# Designing a minibinder for ribosomal protein uS11

The target is small ribosomal subunit protein uS11 from Prochlorococcus marinus.

Target sequence: MAKPTKKTGSKKTKRNVPNGVAHIQSTFNNTIVSIADTAGEVIAWSSAGASGFKGARKGTPFAAQTAAEAAARRALEQGMRQIEVLVRGPGSGRETAIRALQVAGLEITLIRDVTPLPHNGCRRPKRRRV

Starting binder: QSFRSKLVRKLFERAEQAEEEELDILMDFIEEAMERAEELGDDMTEEEAARILEEGRRRFRERLRRKREENQ

All structures and changes in binding described here are computed predictions rather than measurements.

## 1. E19→P

Binder E19 lies in a loop and makes no lasting contact with the target. With proline there, the mutant ranks about level with its parent, the starting design, and is set aside. P19 only grazes target R88, so little seems to be gained or lost.

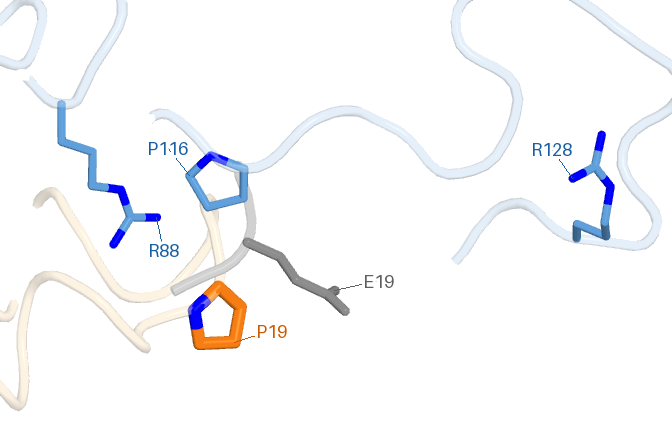
E19→P with target R88, P116 and R128; the old side chain is gray, the new one orange and the target residues blue. Dashes in these pictures mark polar contacts in a single prediction; only those that persist from model to model count as bonds in the text.

## 2. E35→M, R57→E

In binder helix 2, E35 brushes target W45 and A50, while R57 in helix 3 has no stable partner. The mutant ranks better and becomes the parent. M35 rests against target W45, G49 and A50, and E57 stays unengaged. Methionine plausibly suits this nonpolar patch better than a carboxylate does, although neither substitution is tested alone.

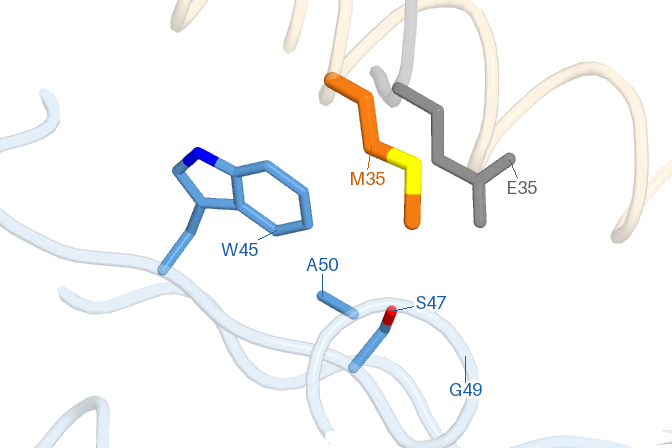
E35→M with target W45, S47, G49 and A50.

## 3. M27→L

Binder M27, in helix 2, sits against target Q25, T27, N30 and I32. The leucine version is predicted to bind more tightly and is carried forward. L27 keeps the same neighbors, perhaps filling the site at a lower cost in flexibility. Elsewhere, binder D28 gains a hydrogen bond to target N30, while S2 and S5 lose contacts with target E41 and V42.

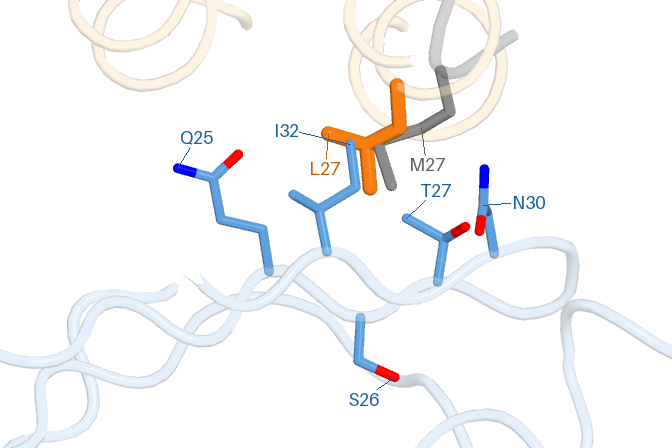
M27→L with target Q25, S26, T27, N30 and I32.

## 4. V8→L, F12→M, E16→D

Along binder helix 1, V8 touches target V42, F12 covers target I32, S34 and V42, and E16 makes a backbone hydrogen bond to target R88. This mutant ranks far better, and all three substitutions are kept.

L8 now also reaches target W45, and M12 lies across target H23, S34, A36 and V42. D16 retains the backbone bond and adds hydrogen bonds to target H23 and Q25. A longer aliphatic group, a pliable methionine and a shorter acid may each fit better, but their contributions cannot be separated.

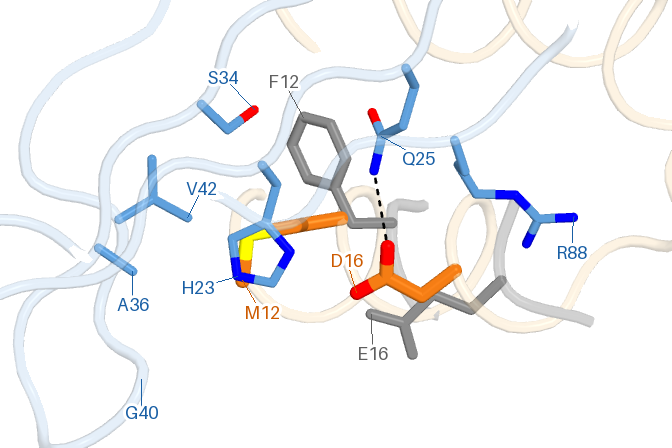
F12→M and E16→D with target H23, Q25, S34, A36, G40, V42 and R88.

## 5. R61→E

Binder R61, in helix 3, has no regular contact with the target. Reversing its charge leaves predicted binding essentially unchanged, and the parent stays. E61 finds no partner either, which probably explains the indifference.

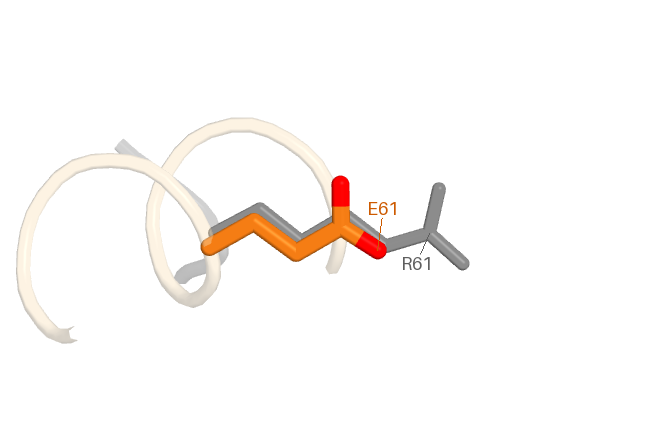
R61→E, with no target residue near enough to draw.

## 6. R9→A, A15→M, Q17→S, D28→N

In helix 1, R9 hydrogen-bonds to the backbone of target A39 and leans on G40, A15 meets target Q25 and R88, and Q17 skims that arginine. In helix 2, D28 hydrogen-bonds to target N30 and forms a salt bridge with target K58.

Predicted binding is weaker, so the mutant is dropped. M15 adds contact with target I32, but A9 loses the hydrogen bond and N28 trades the salt bridge for a hydrogen bond. These polar losses may outweigh the added packing.

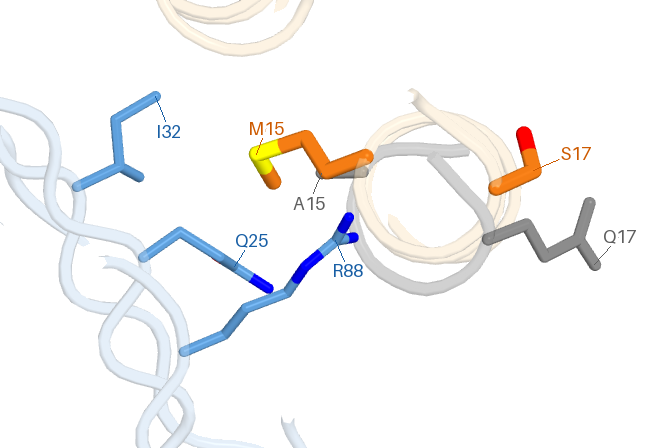
A15→M and Q17→S with target Q25, I32 and R88.

## 7. Q1→P, L8→I, L23→A, I30→A

Terminal Q1 grazes target E41, and L8 spans target V42 and W45. In helix 2, L23 rests on target T27 and R88, and I30 on target I32. The mutant ranks far worse than the parent. I8 no longer reaches the tryptophan, both alanines nearly lose touch with the target, and P1 makes only glancing contacts. Lost nonpolar packing is the likely cause.

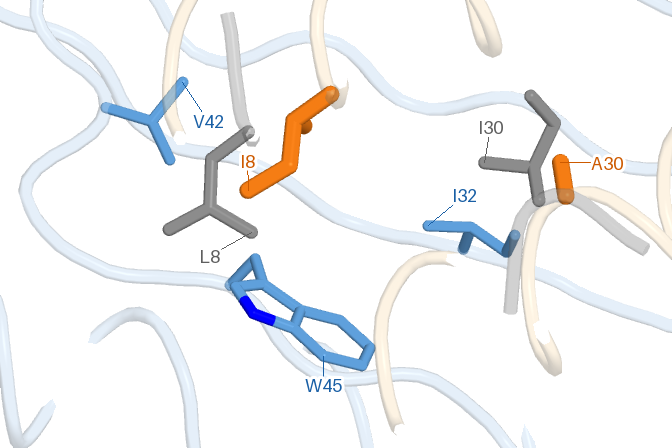
L8→I and I30→A with target I32, V42 and W45.

## 8. R14→E, R36→Q, R61→E

These arginines, one in each binder helix, have no steady target partners. The mutant is predicted to bind more weakly and is not kept. The replacements find no partners either, yet binder L8 loses target W45, and M12 loses target H23 and V42. R61→E alone is neutral, which points to the other substitutions or the combination, but contacts at these sites offer no explanation.

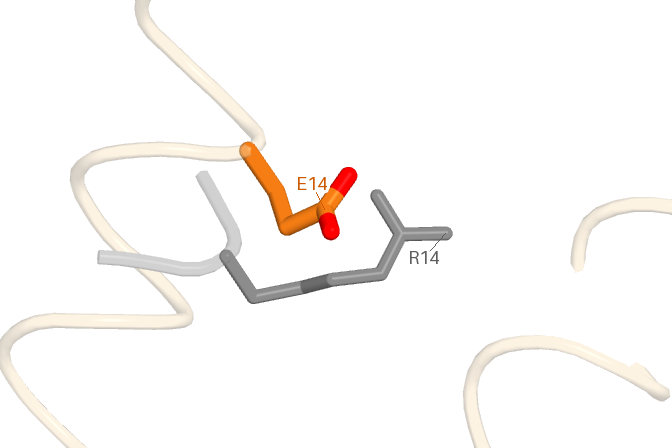
R14→E, with no target residue near enough to draw.

## 9. A15→E, L23→N, E38→D

Binder A15 nestles against target Q25, L23 against target T27 and R88, and helix 2 residue E38 hydrogen-bonds to target W45. Together the substitutions rank far worse. The binder shifts on the target: E15 forms a salt bridge with target R88 and D38 keeps the tryptophan, but N23 scarcely reaches target T27. As in mutant 7, removing the leucine may be costly, and the new charge pair does not rescue the design.

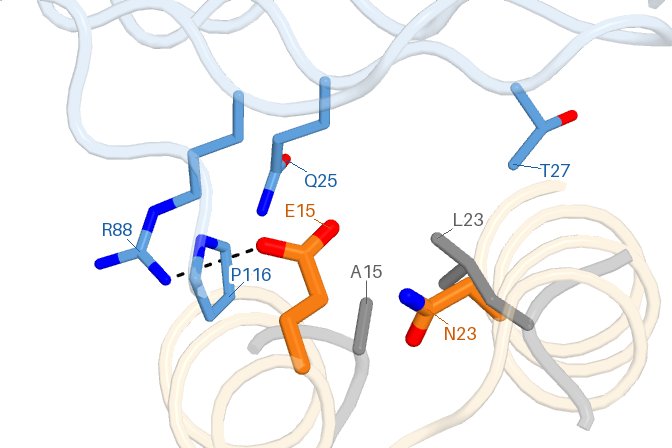
A15→E and L23→N with target Q25, T27, R88 and P116, the old binder overlaid on the new pose.

## 10. L8→F, M12→A, L27→Q

Binder L8 contacts target V42 and W45, M12 covers the strand surface around target H23 and S34, and L27 covers that around target T27 and I32. Much weaker binding is predicted, and the parent stands. F8 keeps both partners and Q27 hydrogen-bonds to target T27 and the Q25 backbone, but A12 vacates the methionine's patch. Binder D16 also loses its bond to target H23. The uncovered patch and the cost of burying an amide could both contribute.

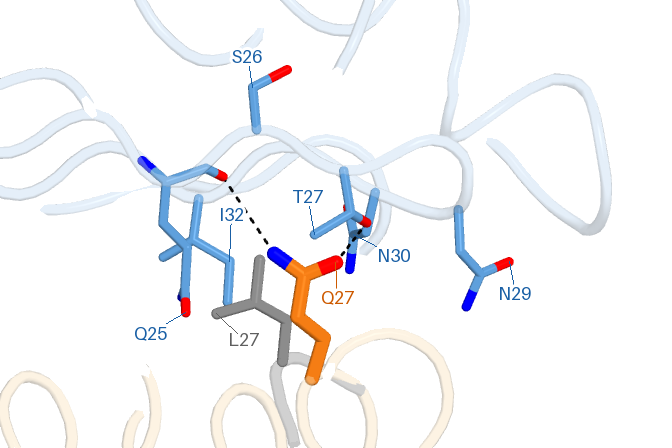
L27→Q with target Q25, S26, T27, N29, N30 and I32.

## 11. R9→F, M12→G, Q17→T

In helix 1, R9 holds the target loop at A39 and G40, M12 fills its strand patch, and Q17 brushes target R88. This mutant ranks far worse. The binder repositions, F9 and T17 make no lasting contact, and G12 only skims target Q25 and R88. Echoing mutant 10, the result suggests that position 12 needs a substantial side chain; glycine may also destabilize the helix.

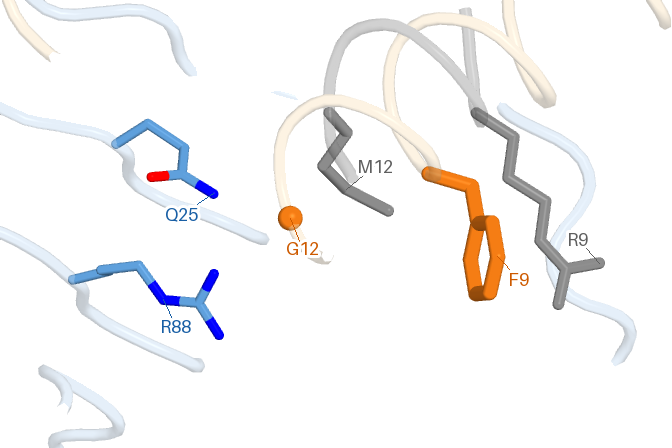
M12→G and R9→F with target Q25 and R88, the old binder overlaid on the new pose.

## 12. Q17→E, E69→A

Binder Q17 lightly touches target R88, while E69 in helix 3 is unengaged. The ranking hardly moves, and the parent is retained. E17 forms no salt bridge with the arginine and A69 gains no contact, consistent with both positions being peripheral.

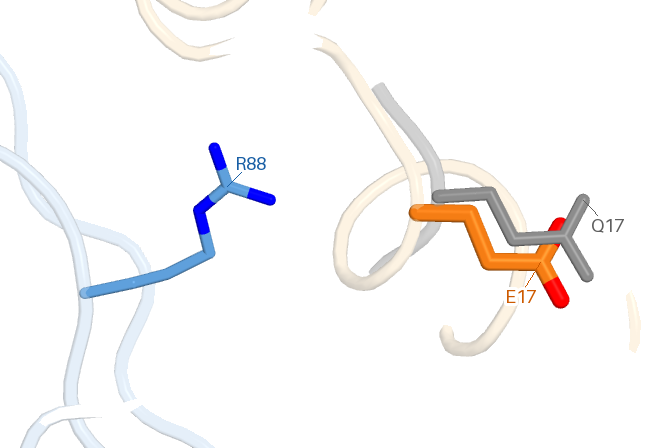
Q17→E with target R88.

## 13. Q17→E, E19→P, E32→D, K67→Y

Binder Q17 and E19 graze target R88; E32 in helix 2 and K67 in helix 3 have no stable target contact. Tighter binding is predicted, making this the new parent. The contacts remain much the same and do not explain the gain. Q17→E and E19→P each appear in an earlier neutral mutant, so the other two substitutions, or the combination, may be responsible.

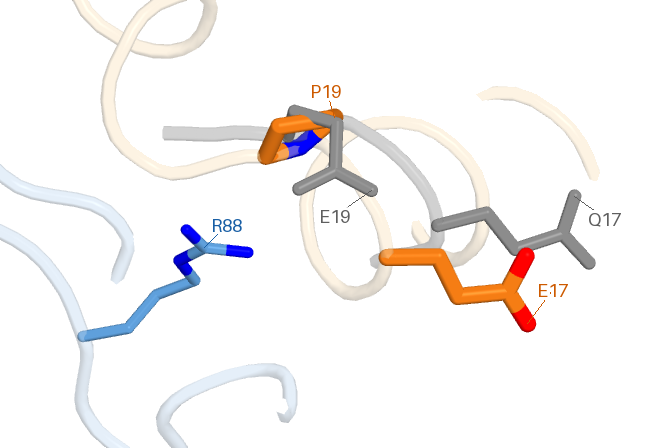
E19→P and Q17→E with target R88.

## 14. D16→M, E20→Y, E38→L

Binder D16 hydrogen-bonds to target H23 and Q25, E20 at the start of helix 2 forms a salt bridge with target R88, and E38 hydrogen-bonds to target W45. Replacing all three gives a mutant that ranks far worse. M16 lies against target H23, R88 and V114, Y20 against target G89 and P116, and L38 against the tryptophan. This packing apparently cannot replace the acids' polar bonds.

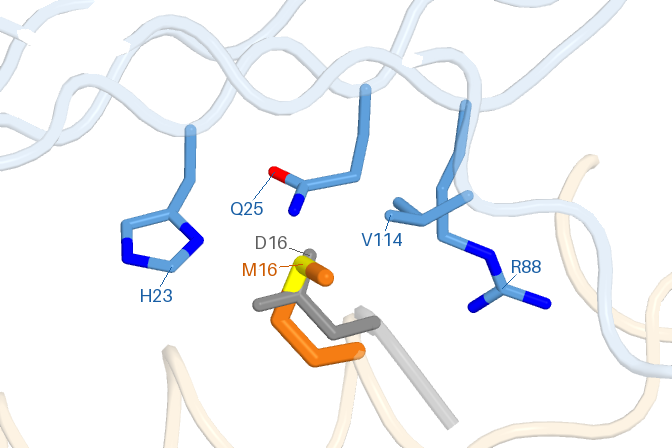
D16→M with target H23, Q25, R88 and V114.

## 15. E20→Y, D28→R, M34→W

In helix 2, E20 and D28 pair with target R88 and K58 respectively, and M34 touches target W45. The mutant is predicted to bind far more weakly. Y20 meets target G89 and P90, and W34 adds target I32 and S34, but both salt bridges vanish. R28 may be repelled by target K58, and the bulky W34 might explain why binder L8, M12 and L27 each lose some packing.

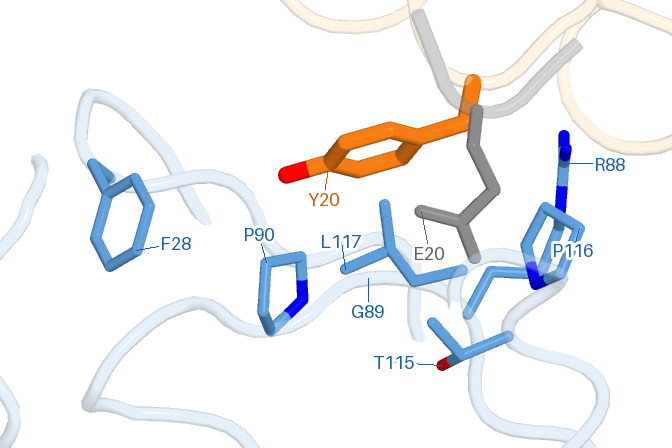
E20→Y with target F28, R88, G89, P90, T115, P116 and L117.

## 16. A15→V, D28→M, M34→F

Binder A15 contacts target Q25 and R88, D28 bonds to target N30 and K58, and M34 rests on target W45. The mutant ranks worse and is discarded. V15 keeps its partners and F34 adds target I32, but M28 loses both polar bonds, and binder L8 and M12 shed contacts. Losing the acid and crowding by an aromatic ring are again both plausible causes.

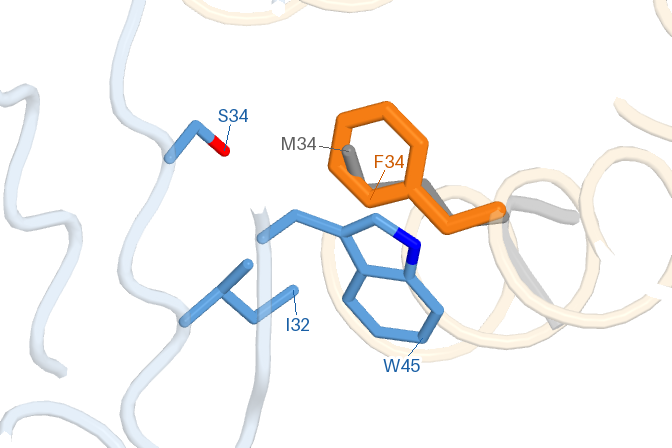
M34→F with target I32, S34 and W45.

## The final design and what the target wants

Mutant 13 is the best overall, ranking far better than the start, with a confidently predicted interface. It carries V8→L, F12→M, E16→D, Q17→E, E19→P, M27→L, E32→D, E35→M, R57→E and K67→Y.

Final binder: QSFRSKLLRKLMERADEAPEEELDILLDFIEDAMMRAEELGDDMTEEEAARILEEGERRFRERLRRYREENQ

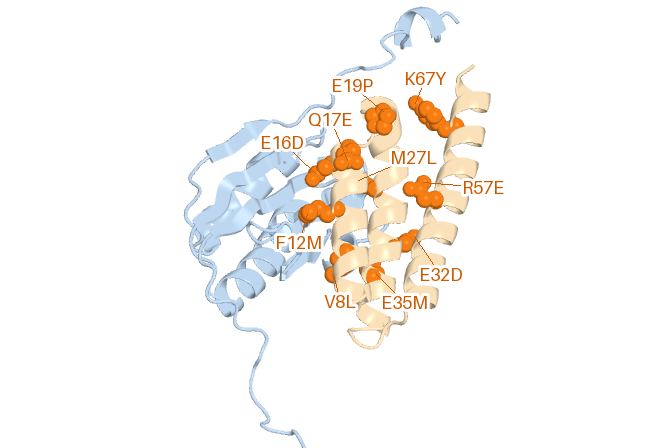
The final complex, with the target pale blue, the binder pale orange and side chains that differ from the start as orange spheres.

The predictions favor a nonpolar face formed by binder helices 1 and 2. M12, L23, L27 and I30 cover the target's strands, while L8, M34 and M35 gather around target W45. Medium-sized, nonaromatic side chains appear to suit this face, although only leucine at 27 is shown to help on its own.

Around that face, the predictions favor acids: D16 for target H23 and Q25, E20 for target R88, D24 for target T27 and N29, D28 and E31 for target N30 and K58, and E38 for target W45. Binder D24 and E31 are never varied, so their value is inferred from contacts alone. Binder R9 adds a bond to the backbone of target A39.

Judging from combined substitutions, the predictions disfavor very small residues at binder positions 12, 23 and 30, amides at 23 and 27, aromatic rings at 34, and removal of the acids at 16, 20, 28 and 38. Several mutants gain new contacts and still rank worse, so preserving the central packing and its polar rim appears to come first.